Substitutions in a nanobody against a DUF4376 domain-containing protein

Target sequence: MIQHREDSIRGMRLERLGIQPPADWNDVEQVRAVKKQEIGAECSAAIYAGVDVGGSHYSLTEHDQTELMAQAQTVKEGAAAVPYHADGELCRMYPAEEFTALAQAATAHVFYHRTYCNHVNAWISRADLAELDSIKYGAELPADLKKSMAAIIAAAGGGDGA

Starting nanobody: QVQLQESGGGLVQAGGSLRLSCAASGTVSSIFQMGWYRQAPGKEREFVATIIFFGSTIYADSVKGRFTISRDNAKNTVYLQMNSLKPEDTAVYYCAVQLISDPGNTYWGQGTQVTVSS

Here is the predicted structure of the unmutated complex.
């Protein structure tokens, strides 16, 4: 009775996210698949929320990332400045050095969240039903996965995790 | 839908070289990164190398200086040149591709076996 009530509440939350609930909440593989979808959605939201650079905020939706990539390529091709804008601010010319710093911060943000999401997915793949309930986006990874992620972030030159 | 086709694995003596390839096809939007992971028997899958859209390359410490990742954008193909191979490099190597869209998703290849004999 209590488990059916909790499953119904969880199912409604998932459907609001556009995620089909598991047909059997006691089937660990079905629950793992659903948890990966939840974690993936939260990863997307964290990435799209963007970064603060130089006192301004920059969302990183798919469109924003595409525009950022195009302007970064223009800088690589030798442009001294490129047009861009922060959220809520007018478009202006960004000197190449300033824009490169922005692109680097944005890339580090995206890479961090994708790497974290990959490690959470590895955790989900081995977790039993009880442990799956504790896995949420932002949770501290198990020690071996935490070490693995730290090594990847260090290799990227970021050194300092979030 | 992204489909990944890996090739280039095999058996090689320690100190030898291999080149892995992974071609992405299907409904491929803008690619954020293409890379390689590996998994030895009884071990967790571990990061090897990735190349990001801006051309930045990232290598695990265990392969830095010996492996080189590169990309052919016209073919949506990533390559891993593996030199100075060691028995510890023995694993199944998996291609991993992440698109700008749906950033919580990673597309994985079926894997290619690399075996380094001593």
């Amino acid at each position: 009775m209590i488990q059916h009530r909790e499953d119904s509440i969880r199912g409604m939350r998932l459907e609001r996210l556009g995620i089909q609930p598991p047909a059997d909440w006691n089937d660990v593989e079905q629950v793992r698949a659903v948890k990966k979808q939840e974690i993936g959605a939260e990863c997307s939201a964290a990435i799209y929320a963007g970064v603060d650079v130089g006192g301004s905020h920059y969302s990183l939706t798919e469109h924003d990332q595409t525009e950022l990539m195009a302007q970064a390529q223009t800088v690589k091709e030798g442009a001294a400045a490129v047009p861009y804008h922060a959220d809520g601010e007018l478009c202006r010319m960004y000197p190449a050095e300033e824009f490169t710093a922005l692109a680097q911060a944005a890339t580090a943000h995206v890479f961090y969240h994708r790497t974290y999401c990959n490690h959470v997915n590895a955790w989900i793949s081995r977790a039993d039903l009880a442990e799956l309930d504790s896995i949420k986006y932002g949770a501290e990874l198990p020690a071996d996965l935490k070490k693995s992620m730290a090594a990847i972030i260090a290799a990227a030159g970021g050194g300092d995790g979030a | 839908q992204v489909q990944l086709q890996e090739s280039g694995g095999g058996l090689v003596q320690a100190g030898g070289s291999l080149r892995l390839s992974c071609a992405a096809s299907g409904t491929v939007s803008s690619i954020f990164q293409m890379g390689w992971y590996r998994q030895a028997p009884g071990k967790e899958r571990e990061f090897v190398a990735t190349i990001i859209f801006f051309g930045s390359t990232i290598y695990a410490d265990s392969v830095k200086g010996r492996f080189t990742i590169s990309r052919d954008n016209a073919k949506n193909t990533v390559y891993l040149q593996m030199n100075s191979l060691k028995p510890e490099d023995t694993a199944v190597y998996y291609c991993a591709v992440q698109l700008i869209s749906d950033p919580g998703n990673t597309y994985w290849g079926q894997g290619t076996q690399v075996t380094v004999s001593s």

The site lay on the target's helices. In the starting design, binder CDR2 covered a largely hydrophobic surface including target M69 and F111, while CDR3 reached target S44, Y48, E62 and R114. Numbering is sequential along each chain and follows no antibody scheme. All structures and effects on binding here were computed predictions, not measurements.

Step 1. Put simply, F32->M was predicted to make the binder stick much less tightly than the starting design. In CDR1, the phenylalanine had rested against target V110 and R114. The methionine met target A105 instead, with the nanobody docked differently, so the ring may have helped hold the starting pose.

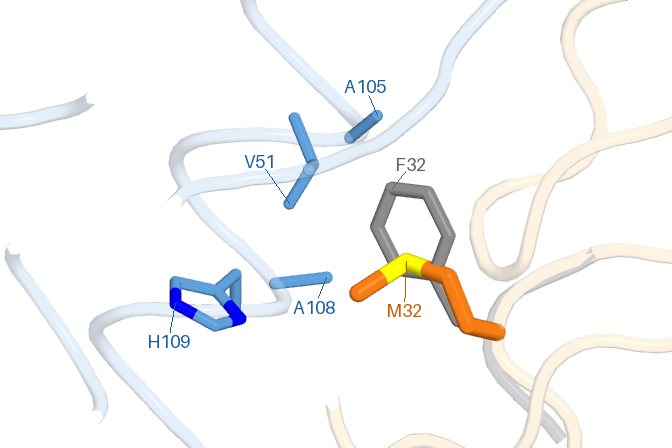
F32->M near target A105, A108 and H109, with the old binder laid onto the new pose, the old side chain gray, the new one orange and target residues blue. In every panel, a dashed line is a polar contact in that particular model; some don't hold up in repeat predictions, and the text doesn't count them.

Step 2. The S101->R variant was expected to lose much of its affinity. This CDR3 serine had only grazed target E62. Arginine might in principle pair with that glutamate, but no reliable pose emerged, leaving no contacts to explain the loss.

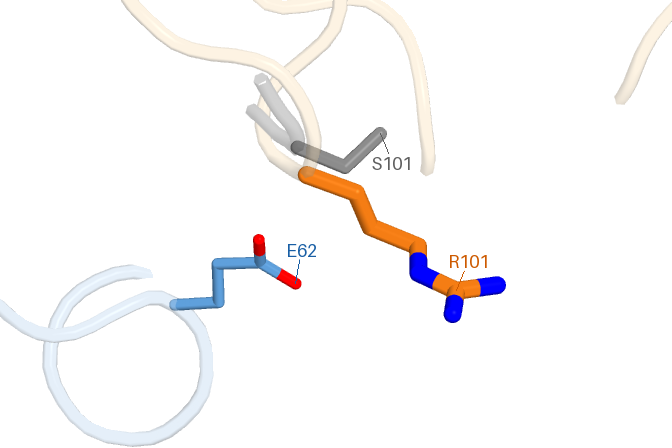
S101->R near target E62, with the variant laid onto the earlier pose.

Step 3. G104->W was likely a setback. The CDR3 glycine had lain lightly against target G40, C43, S44, C117 and N121. Tryptophan settled on target A45 and A49 in another pose, suggesting that the original niche had no room for an indole.

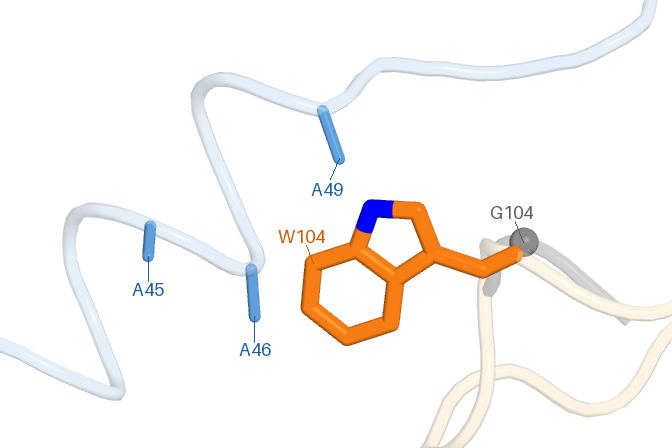
G104->W near target A45, A46 and A49, with the old binder laid onto the new pose.

Step 4. Q33->F, placed in the current lead, shifted predicted binding unfavorably. The CDR1 glutamine had brushed target F111 and R114, and the phenylalanine merely brushed target N118. CDR3 contacts rearranged, with gains for binder I100 and P103, but binder T106 lost its hydrogen bond to N118 and P103 left target Y48. The ring seemed to disturb its neighbors without finding good packing itself.

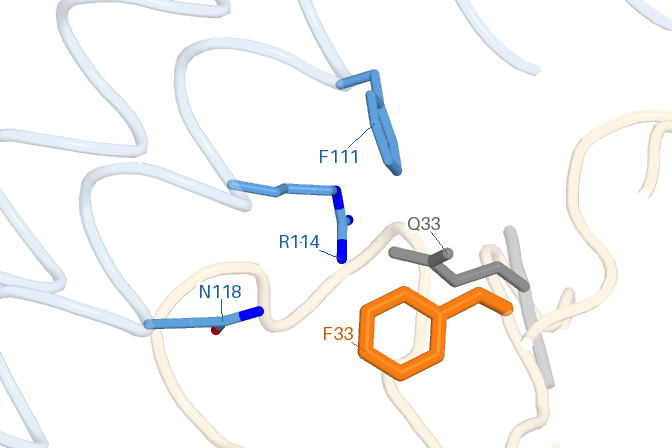
Q33->F with target F111, R114 and N118.

Step 5. F32->I made the modelled binding much weaker. Packing against target V110 and R114 gave way to glancing contact with target H109 and H113 in a changed pose. Hydrophobicity alone apparently could not replace the ring in this design.

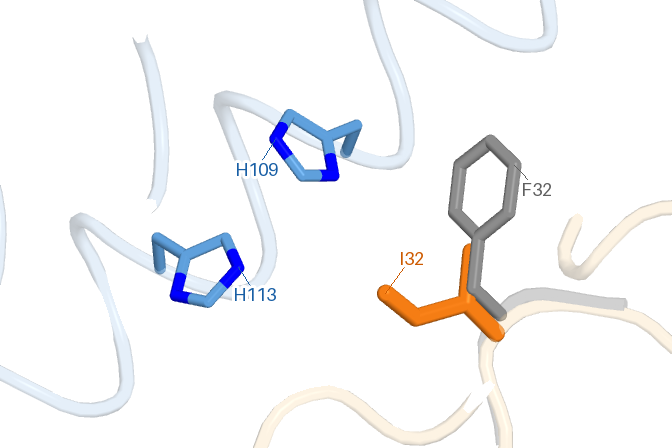
F32->I near target H109 and H113, with the old binder laid onto the new pose.

Step 6. The F32->L variant was predicted to lose affinity. Leucine also abandoned target V110 and R114, lying against target Y112 as the nanobody docked elsewhere. None of these aliphatic replacements had preserved the starting pose.

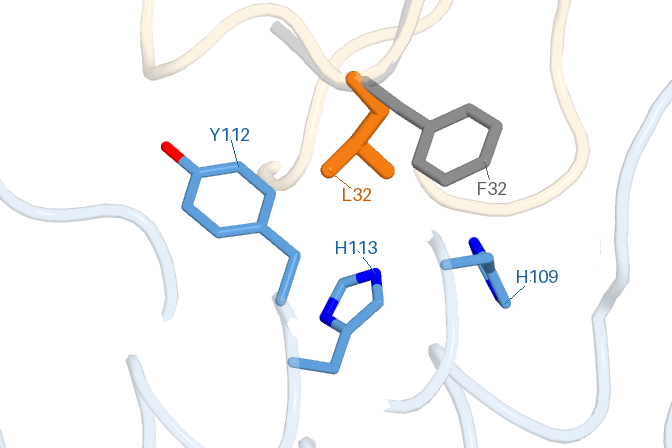
F32->L near target H109, Y112 and H113, with the old binder laid onto the new pose.

Step 7. L99->M + S101->A was likely a large setback. In CDR3, the backbone of L99 had hydrogen-bonded to target R114, whereas M99 held no stable contact. Position 101 moved from the edge of target E62 to the edge of target Y137 and G138. The whole pose had changed, and neither substitution could be blamed individually.

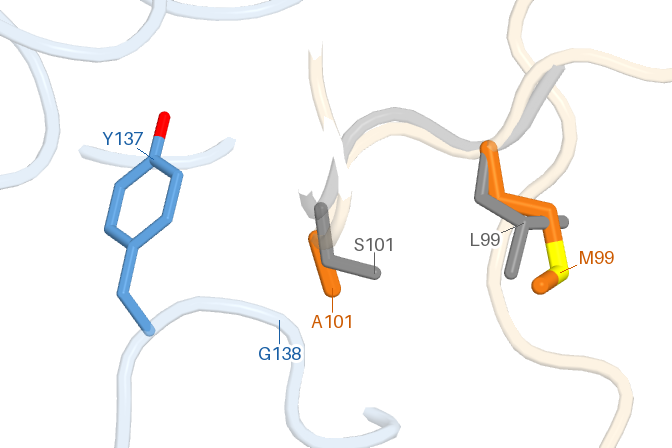
L99->M + S101->A near target Y137 and G138, with the old binder laid onto the new pose.

Step 8. I58->M shifted computed binding sharply for the worse. The CDR2 isoleucine had touched target F111, A155 and A156, and methionine kept all but A155. Binder E44 lost its salt bridge to target R126, and CDR3 traded some contacts for others. A rigid, branched side chain may have seated this edge better than a flexible one.

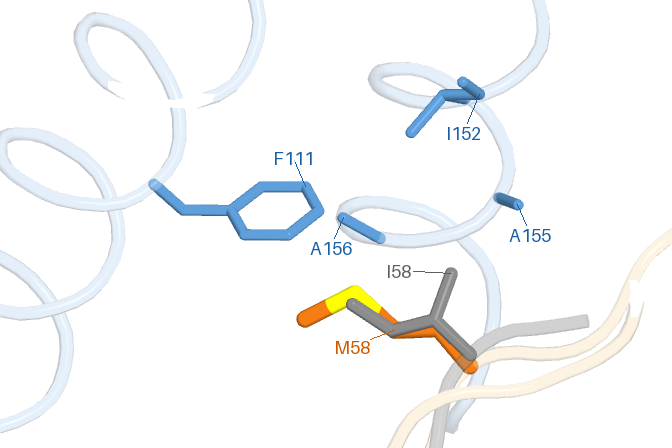
I58->M with target F111, I152, A155 and A156.

Step 9. Put simply, G55->A + I100->T was predicted to tighten binding, and the variant became the current lead. Position 55 in CDR2 had no lasting target contact before or after. In CDR3, I100 had packed against target E62, Q65 and M69, while T100 hydrogen-bonded to E62 and, through its backbone, to target Y48. A hydroxyl plausibly suited these polar neighbors, though the pair was never separated.

The pose also shifted. Binder Y37 gained a hydrogen bond to target N118 and binder F47 reached target F111, while binder F32 left target R114 for Q65. Binder F54 and I58 gave up target A72 and A155, respectively.

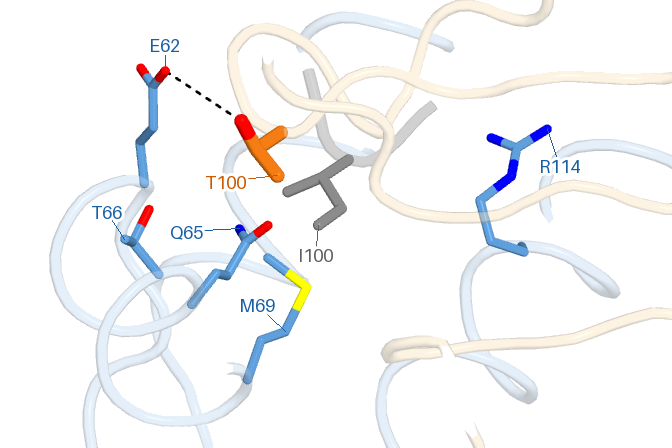
I100->T with target E62, Q65, T66, M69 and R114.

Step 10. The Q98->N variant was expected to gain affinity and was carried forward. Both amides lay against target R114, the new one being a methylene shorter. Binder F32 lost contact with target Q65, and binder I52 with target V110. These contacts did not explain the gain.

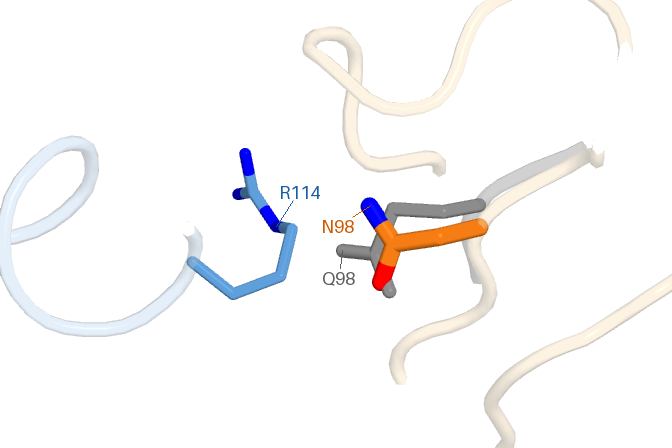
Q98->N with target R114.

Step 11. F53->V was likely a major setback. In the current lead, this CDR2 ring spanned target Q65, L68, M69, A106, T107 and V110, but valine reached only M69. Binder F54 picked up L68, yet binder F32 left M69 and binder S56 lost its hydrogen bond and packing with T107. Valine was probably too small to fill this mostly nonpolar hollow.

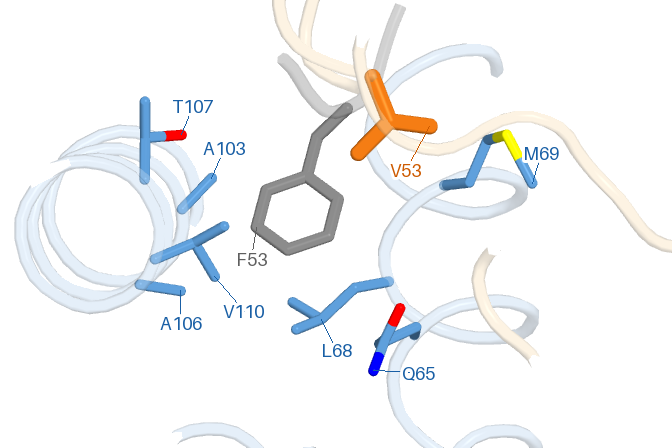
F53->V with target Q65, L68, M69, A103, A106, T107 and V110.

Step 12. S56->Y + T106->R, placed in the current lead, greatly weakened predicted binding. S56 in CDR2 had hydrogen-bonded to target T107, and T106 in CDR3 to target R114. The variant had no dependable pose. Crowding by tyrosine and repulsion between the arginines were both plausible, but could not be told apart.

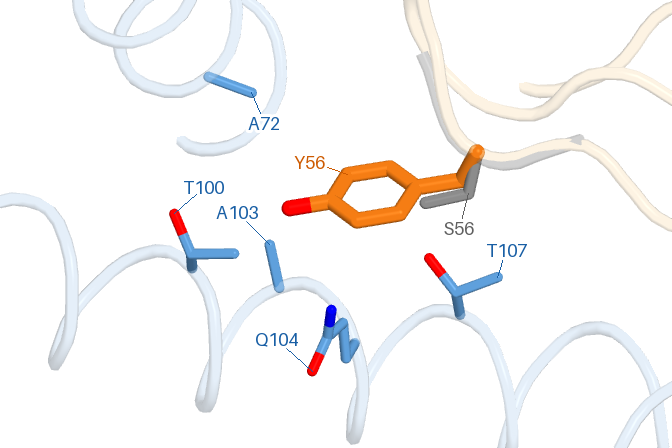
S56->Y near target A72, T100, A103, Q104 and T107, with the variant laid onto the earlier pose.

Step 13. F32->M made the modelled binding tighter, and the variant became the current lead. The phenylalanine had by now been resting on target M69 and V110. Methionine kept V110 and reached target I47, Q65 and R114, while binder I52 regained V110. The same substitution had fared very badly in step 1. Presumably the intervening substitutions and shifted pose had created a space that suited a flexible chain.

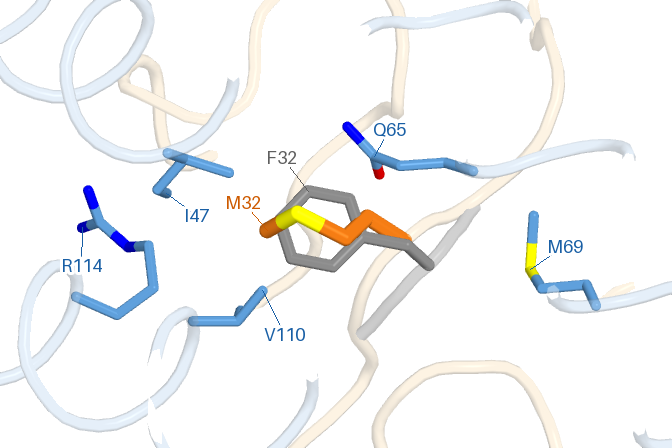
F32->M with target I47, Q65, M69, V110 and R114.

Step 14. The T100->Y variant was predicted to lose affinity. Like threonine, tyrosine kept a backbone hydrogen bond to target Y48 and lay against target E62 and Q65. The larger ring gained no new partner, and the contacts gave no clear reason for the decline.

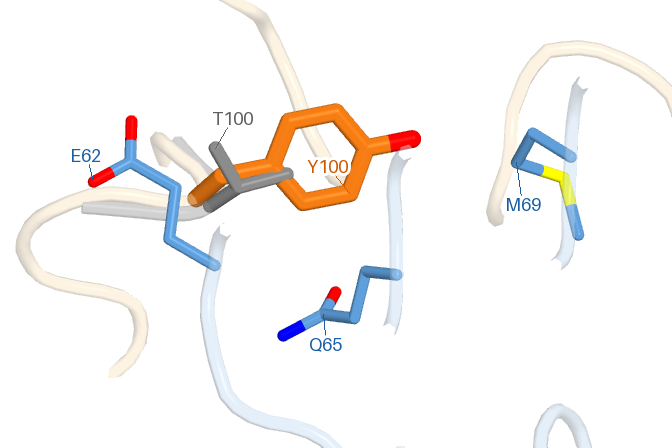
T100->Y with target E62, Q65 and M69.

Step 15. T106->W was likely a large setback. Threonine's hydrogen bond to target R114 was replaced by packing on R114 and target N118, plus a hydrogen bond to N118. The backbone of binder G104 also bonded to R114. The added contacts did not account for the result, although a small hydroxyl may simply have fitted better beside that arginine.

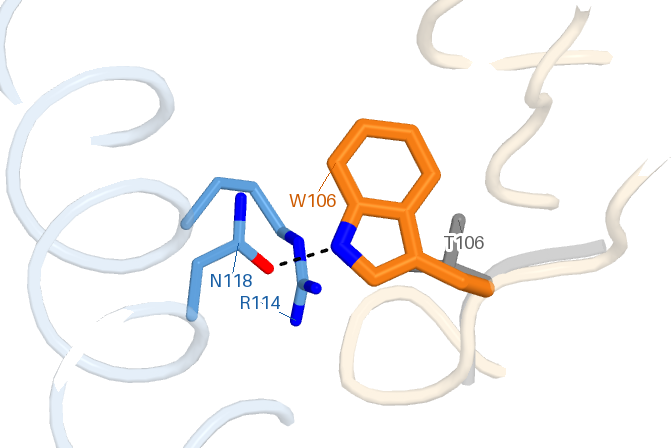
T106->W with target R114 and N118.

The best design was that of step 13, carrying F32->M + G55->A + Q98->N + I100->T. It was predicted to bind far better than the start, with a confidently modelled interface.

Final nanobody: QVQLQESGGGLVQAGGSLRLSCAASGTVSSIMQMGWYRQAPGKEREFVATIIFFASTIYADSVKGRFTISRDNAKNTVYLQMNSLKPEDTAVYYCAVNLTSDPGNTYWGQGTQVTVSS

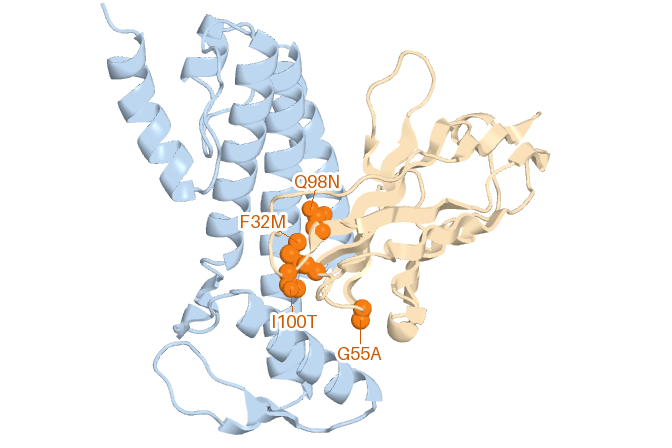
The final complex, with the target pale blue, the binder pale orange and side chains that differ from the start as orange spheres.

For this target, the predictions favored hydrophobic packing beside a set of compact polar contacts. Binder F53 supplied a large aromatic side chain between target L68, M69 and V110, with F54 also on M69. Binder F47, T50, I52 and I58 surrounded target F111, and isoleucine was preferred to methionine at 58. Binder S56 and Y37 provided hydrogen bonds to target T107 and N118.

In CDR3, the predictions favored small residues: N98 and T106 beside target R114, T100 beside target E62 and Q65, and P103 against target S44, I47 and Y48. Backbone hydrogen bonds from binder T100, S101, P103 and G104 tied the loop to Y48, R114 and S44. Methionine suited binder position 32 only in the later design, so its value depended on context. The changes to avoid were shrinking binder F53 and adding bulk at binder positions 33, 100, 101, 104 or 106.